# Fitting a helical minibinder to an HNH endonuclease

How can a small helical protein grip a surface that mixes loop backbone, acidic side chains and exposed hydrophobic groups? Polar atoms need new partners when they lose their water, while nonpolar groups need a cover of matching shape. That is the problem facing an 83-residue minibinder at this site on an HNH endonuclease from Corynebacterium.

The target sequence, which may be one domain of the protein: MPHDVASKVVGRAGTLCEALPPASHCTGTAEVLHHRHLRSQGGKDTPSNLVHICTRCHDWIHNNPKDAADLGLIITRGRPSEKTKILRRSRWVTLSDDGEITPAGASEKASVVDQIDWGETTKWQL

The starting binder: SKEEEIYSLLSEAARVAKEDPEEAFRLIKQAWRRFKELAKEISEEEAKEVLEEVKIKLYSVANGLLVKMGEKELLERIEEAMQ

Folding the sequences together gives this model.
Amino acid sequence: MPHDVASKVVGRAGTLCEALPPASHCTGTAEVLHHRHLRSQGGKDTPSNLVHICTRCHDWIHNNPKDAADLGLIITRGRPSEKTKILRRSRWVTLSDDGEITPAGASEKASVVDQIDWGETTKWQL
Amino acid sequence: SKEEEIYSLLSEAARVAKEDPEEAFRLIKQAWRRFKELAKEISEEEAKEVLEEVKIKLYSVANGLLVKMGEKELLERIEEAMQ
Repeated sequence: MPHDVASKVVGRAGTLCEALPPASHCTGTAEVLHHRHLRSQGGKDTPSNLVHICTRCHDWIHNNPKDAADLGLIITRGRPSEKTKILRRSRWVTLSDDGEITPAGASEKASVVDQIDWGETTKWQL
Repeated sequence: SKEEEIYSLLSEAARVAKEDPEEAFRLIKQAWRRFKELAKEISEEEAKEVLEEVKIKLYSVANGLLVKMGEKELLERIEEAMQ
């Protein structure tokens, strides 16, 4: 893996897992680089084809390939990774080879979970 | 424990989210109701720790729901369930 590609993907992700799929038991921590189009199937070492995820999410992806494909975590049949949307932290995006993130769903700046009014200081204290 | 019951409800919501969204929203509603009751019984610091785990699990539920549902509809439905 080219060092500049790995650095772009790790920098894009920060510390939080980029996947968080259903029933993965995600730890929250990004730990391993996952190829969306598998390297054994001709997948390339590019920022659009890589996500930084926890080990449990990585295991879930390989054990649940059809569900993972629905989330864009697996790319099948020669689709370009830069044009294949992925559900990243509850937000549909495309990922560029320059390491950028572009919204691909409704034009929301934050994920749905982050938009919830959690009422963090007052409501649940009552 | 009451925390584990909340997490179990959200884990079940994530499991059913793709195939039965209405059940997933019902489970979210139940988990949130139980969280609110638990928050009355524990310290604010403890409640914030439980809430952090609830947020992480809700990412997984939302990821399941977003396969078939739009982001704006999902936000509206989750906030309705959390009333």

All structures and outcomes here are computed, with binding judged from the modelled interface and never measured. Each round edits the running best and is compared with it.

## L74V+M82L

What happens when the binder's fourth helix takes L74V+M82L? The pair is predicted to stabilize the complex, and it becomes the running best.

The shorter V74 nearly loses the contact that leucine makes with target V112. L82 keeps methionine's partners, target I116 and W118, and adds T121. Elsewhere, binder W32 and K36 meet target W124, while binder L75 and I78 leave target I116. The benefit may come from this repacking, but neither edit can be credited alone.

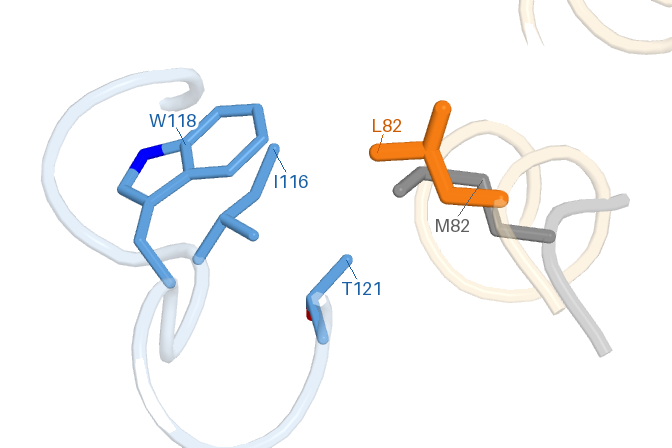
M82L beside target I116, W118 and T121, with the old side chain in gray, the new one in orange and target residues in blue. Each close-up shows one of several predicted models, with close polar atoms joined by dashes; the text goes by what most predictions agree on, which may be fewer bonds.

## S11D

Does S11D, a new negative charge on the first helix, make a difference? Predicted binding is essentially unchanged, so the running best keeps serine.

Serine only grazes target H25, whereas aspartate rests against it. Perhaps the added contact just repays the cost of drawing a carboxylate partly out of water.

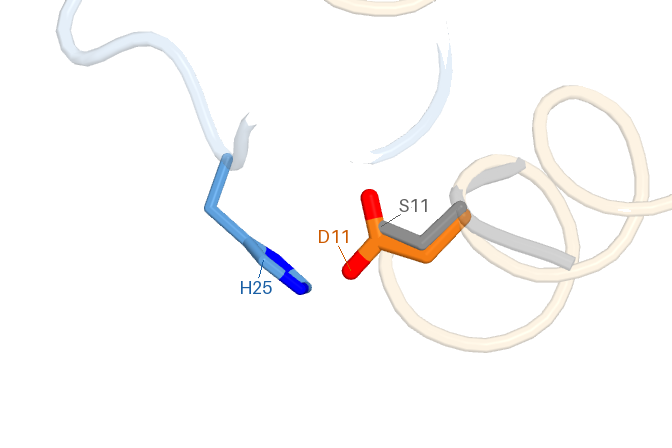
S11D next to target H25.

## G64I

What does G64I do in the third helix? It brings a large predicted loss and is set aside.

Glycine hardly reaches target P22, and isoleucine presses against it. However, binder L66 and E71 lose their hydrogen bonds with target W92, and binder Y59 leaves target L16. A bulky group here probably shifts the helix at its neighbors' expense.

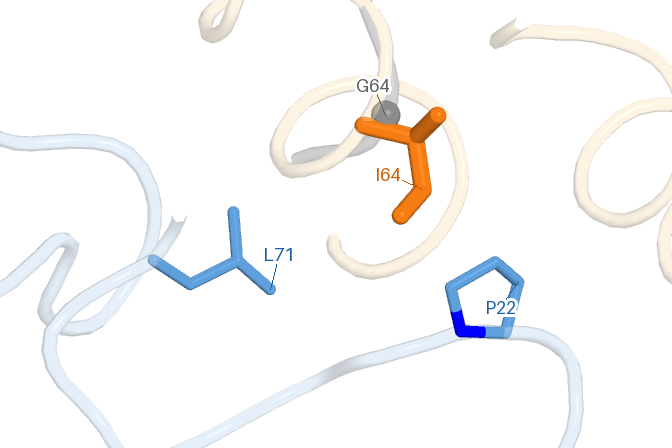
G64I with target P22 and L71.

## K55V

How does K55V, earlier in the same helix, fare? It is expected to reduce affinity, and lysine stays.

Both residues lie against target W118, but with valine, binder W32 loses target T121 and W124, and binder K36 also loses W124. Lysine's long chain can stretch across an aromatic ring, so a short, branched substitute may support this region less well.

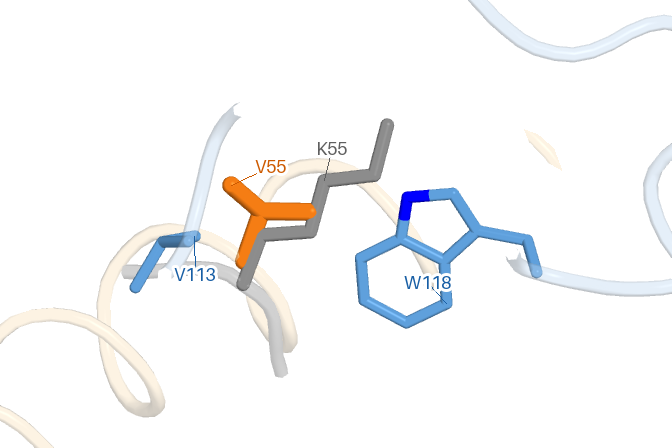
K55V near target V113 and W118.

## S11Y

What about a ring on the first helix, through S11Y? Predicted binding is improved, and the edit joins the running best.

Where serine scarcely meets target H25, tyrosine lies against both A23 and H25 and hydrogen-bonds to the histidine. Binder R15 also reaches target A23, although binder Y59 and N63 each give up a hydrogen bond to target S90. Since aspartate makes no clear difference here, the gain plausibly comes from tyrosine's reach and broad, uncharged surface.

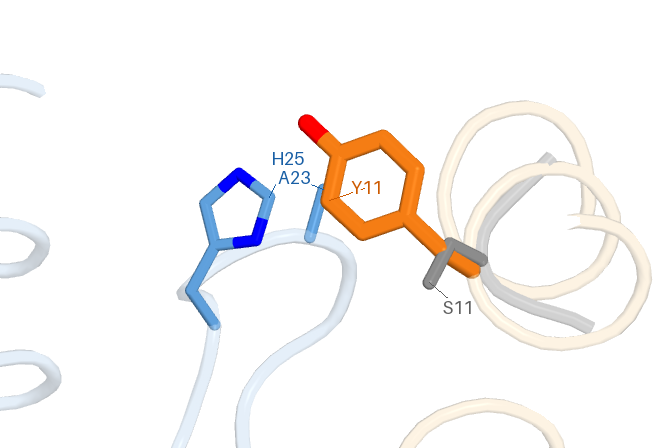
S11Y alongside target A23 and H25.

## E71H

How does the complex respond to E71H in the fourth helix? The edit is expected to enhance affinity and is carried forward.

Glutamate touches target V112 and hydrogen-bonds to the backbone of S107. Histidine nestles among target S107, E108, S111 and V112, with hydrogen bonds to Q115 and the backbone of A110. Binder V74 also settles against target V112. Either the closer fit or the removal of a negative charge near target E108 could explain the gain.

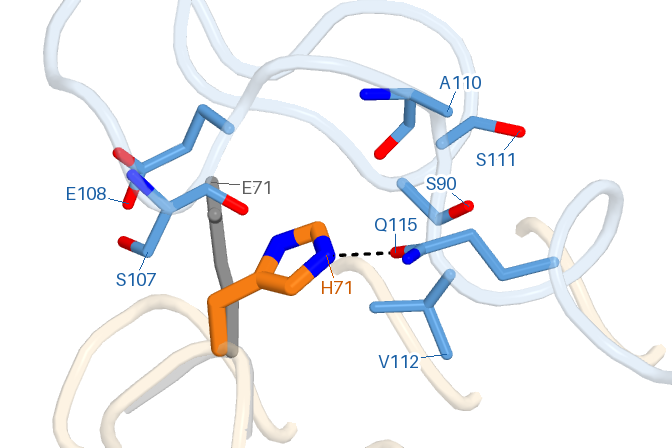
E71H among target S107, E108, A110, S111, V112 and Q115.

## A62Q

What follows from A62Q in the third helix? It is predicted to destabilize the complex severely, so alanine remains.

Alanine sits at the edge of contact with target S90, V112 and V113. The glutamine variant cannot be placed reliably on the target, leaving its contacts unknown. A reasonable guess is that the space suits a methyl group and cannot hold a long polar chain.

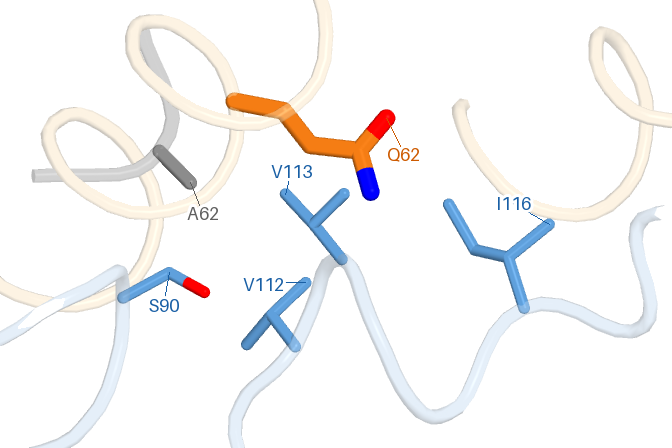
A62Q laid onto the earlier design's pose, with target S90, V112, V113 and I116.

## L66I

Does moving a branch point matter, as L66I does in the third helix? Predicted binding is sharply reduced, and the running best keeps leucine.

Leucine contacts target L87, S90 and V112, while its backbone hydrogen-bonds to W92. Isoleucine retains only L87 and S90. The two are isomers, so shape is the likely cause: branching next to the backbone may spoil both the reach and the alignment of the helix.

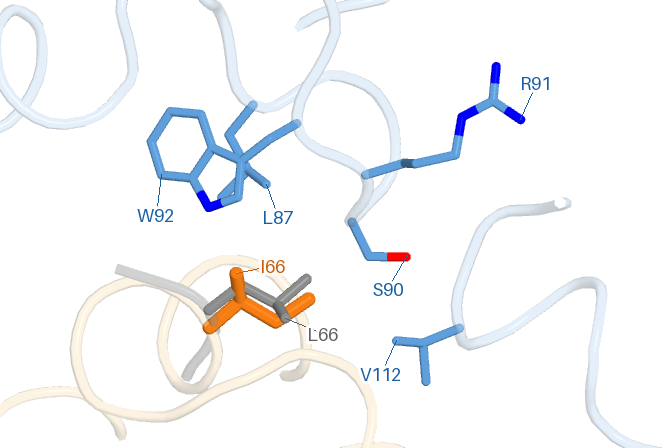
L66I with target L87, S90, R91, W92 and V112.

## E37K

What does the charge reversal E37K do on the second helix? Predicted binding stays about level, and the edit is not kept.

Neither side chain has a lasting contact with the target, which probably explains the indifference. The salt bridge from binder K18 to target D67 disappears in this model, at no evident cost.

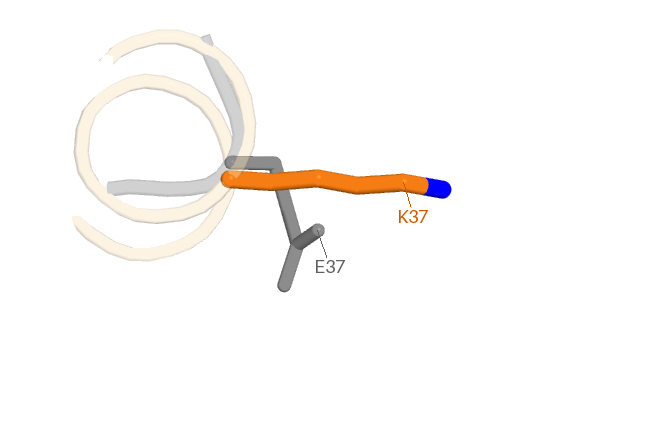
E37K, with no target residue close enough to be drawn.

## K55Q

How does a neutral, polar side chain serve in K55Q? The result is a predicted loss, so lysine again stays.

Glutamine still touches target W118, but binder K18 loses its salt bridge to target D67, and binder H71 its hydrogen bond to target A110. The local contacts do not explain these distant changes. With valine also falling short, lysine's length, its charge or both may matter.

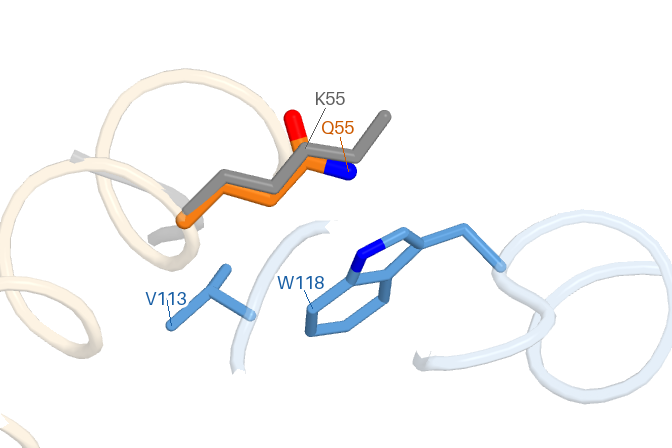
K55Q beside target V113 and W118.

## K36L

What comes of K36L on the second helix? Expected affinity is much the same, and the running best stands.

Lysine leans on target W124, whereas leucine only brushes it, and binder L51 loses target T122. These particular contacts appear to contribute little.

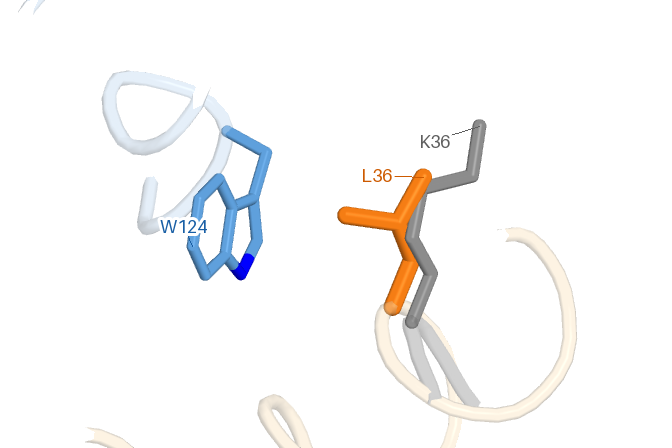
K36L next to target W124.

## S60L

What if S60L trades a hydroxyl on the third helix for a hydrocarbon? Predicted binding falls steeply, and serine is retained.

Serine hydrogen-bonds to the backbone of target L20 and P21. Leucine touches L20, but its side chain cannot form such bonds, and binder Y11 and R15 both lose target A23. The larger group probably leaves backbone atoms without a partner while nudging the loop away.

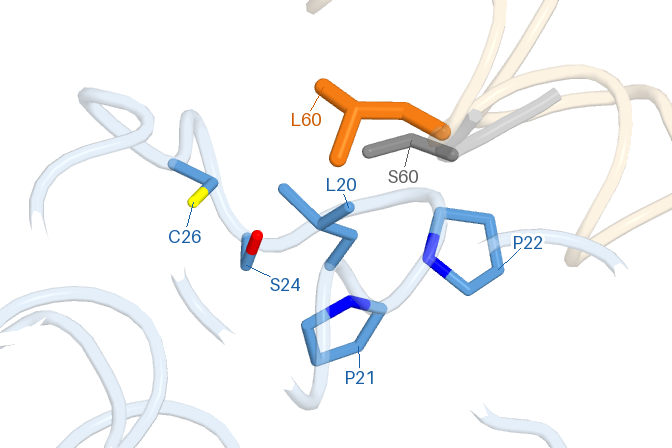
S60L by target L20, P21, P22, S24 and C26.

## K36L+L58I

How does K36L+L58I, spanning the second and third helices, turn out? The pair is predicted to destabilize the complex greatly, and neither edit is kept.

L36 keeps lysine's partner, target W124, and adds L126, while I58 meets target W118 as leucine does. Binder W32 loses target T121 and T122, and binder E52 comes close to the like-charged target E120. Because K36L alone is about neutral, suspicion falls on L58I or on the combination. Branching close to the backbone may rearrange the packing around target W118.

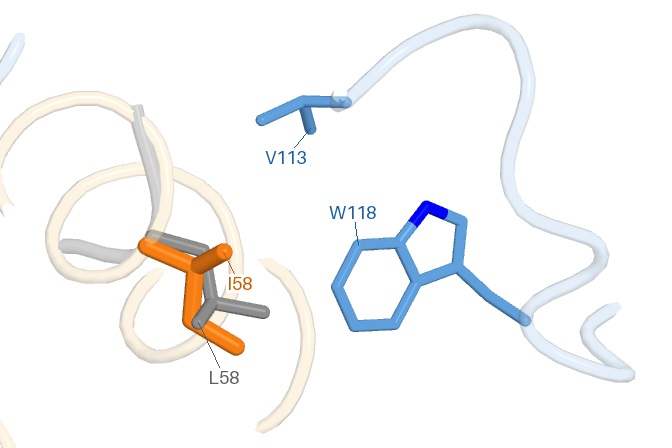
L58I near target V113 and W118.

## K48A+K55M

What happens when K48A+K55M removes two lysines from the third helix? Expected affinity drops heavily, so both lysines remain.

Beforehand, K48 only skims target L126 and K55 lies against target W118. The variant yields no trustworthy bound arrangement to compare. The loss agrees with the other substitutions at position 55, and reduced positive charge near an acidic stretch of target could contribute, but the two edits cannot be separated.

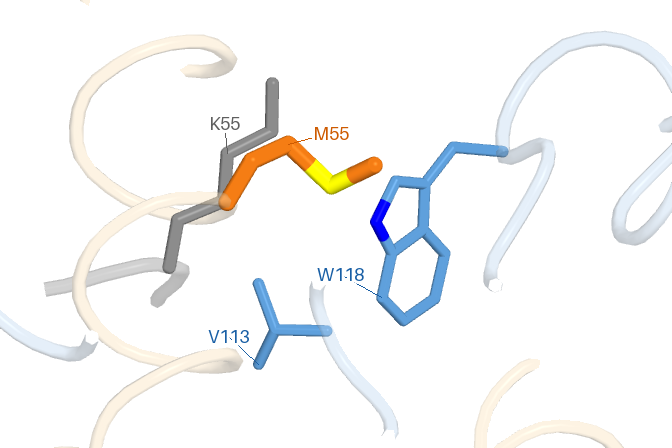
K55M with target V113 and W118.

## Y59R

How does Y59R, exchanging a ring for a positive charge on the third helix, compare? It gives a large predicted loss, and tyrosine stays.

Tyrosine contacts target L16, L20, R89 and V113 and hydrogen-bonds to D114. Arginine forms a salt bridge with D114 and keeps L20 and V113, but loses L16 and R89. Binder S60 also shifts a hydrogen bond from target L20 to A23. The salt bridge apparently cannot make up for a ring that fits this largely nonpolar site.

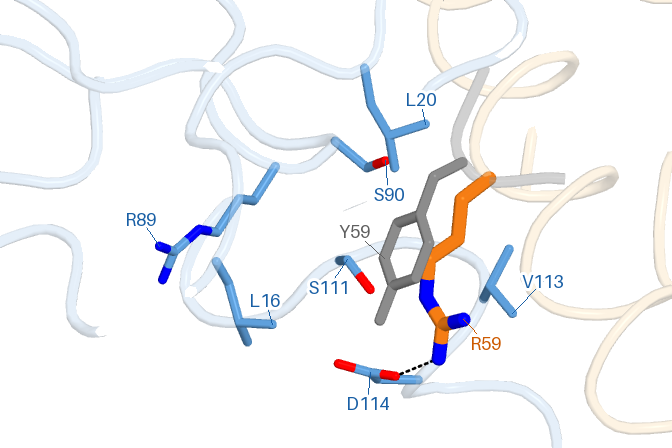
Y59R among target L16, L20, R89, V113 and D114.

## H71T

What does the smaller side chain of H71T do on the fourth helix? Predicted binding is about unchanged, and the running best keeps histidine.

Threonine replaces histidine's whole network with a hydrogen bond to target E108, and binder V74 loses target V112. That this costs so little suggests that the earlier gain from E71H owes more to removing glutamate than to histidine's particular contacts.

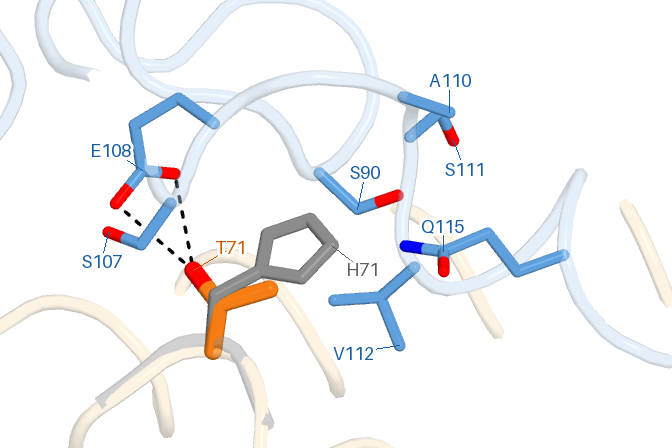
H71T among target S107, E108, A110, S111, V112 and Q115.

## L74V+M82L+S11Y+E71H

Which design leads the series? The binder carrying L74V+M82L+S11Y+E71H does, with a confidently modelled interface and predicted binding far better than that of the start.

Its sequence: SKEEEIYSLLYEAARVAKEDPEEAFRLIKQAWRRFKELAKEISEEEAKEVLEEVKIKLYSVANGLLVKMGHKEVLERIEEALQ

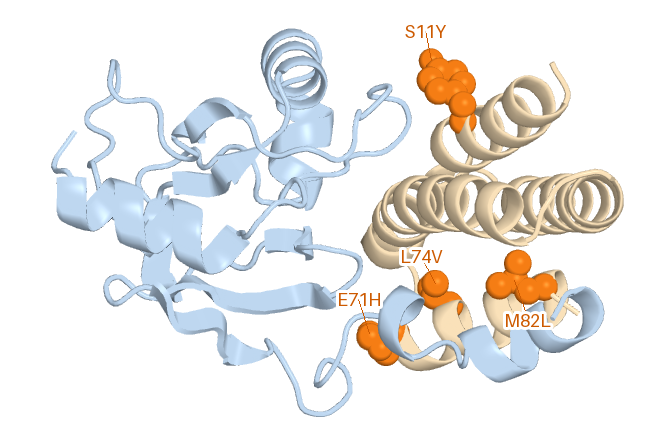
The whole final complex, with the target in pale blue, the binder in pale orange and side chains that differ from the start as orange spheres.

So what does this target want from a binder? The predictions favor a closely fitted third helix. Binder Y59 supplies a ring for the patch around target L20 and V113, and a hydroxyl for D114. Binder S60 and the unvaried N63 offer polar side chains to the target's loop backbone. Positions 62 and 64 do better small, while leucine is preferred to isoleucine at 66 and probably at 58.

Around that center, binder W32, L51, K55, L58 and L82 gather about target W118, with lysine the best residue tried at 55. The models also favor tyrosine at 11, facing target A23 and H25, and an uncharged polar residue at 71, near target E108. Binder positions 36 and 37 tolerate the single edits tried.

The predictions argue against adding bulk at 60, 62 or 64, placing glutamate at 71, or trading the ring at 59 for a salt bridge. At the center of this interface, they favor exact shape and satisfied backbone hydrogen bonds over extra hydrophobic surface.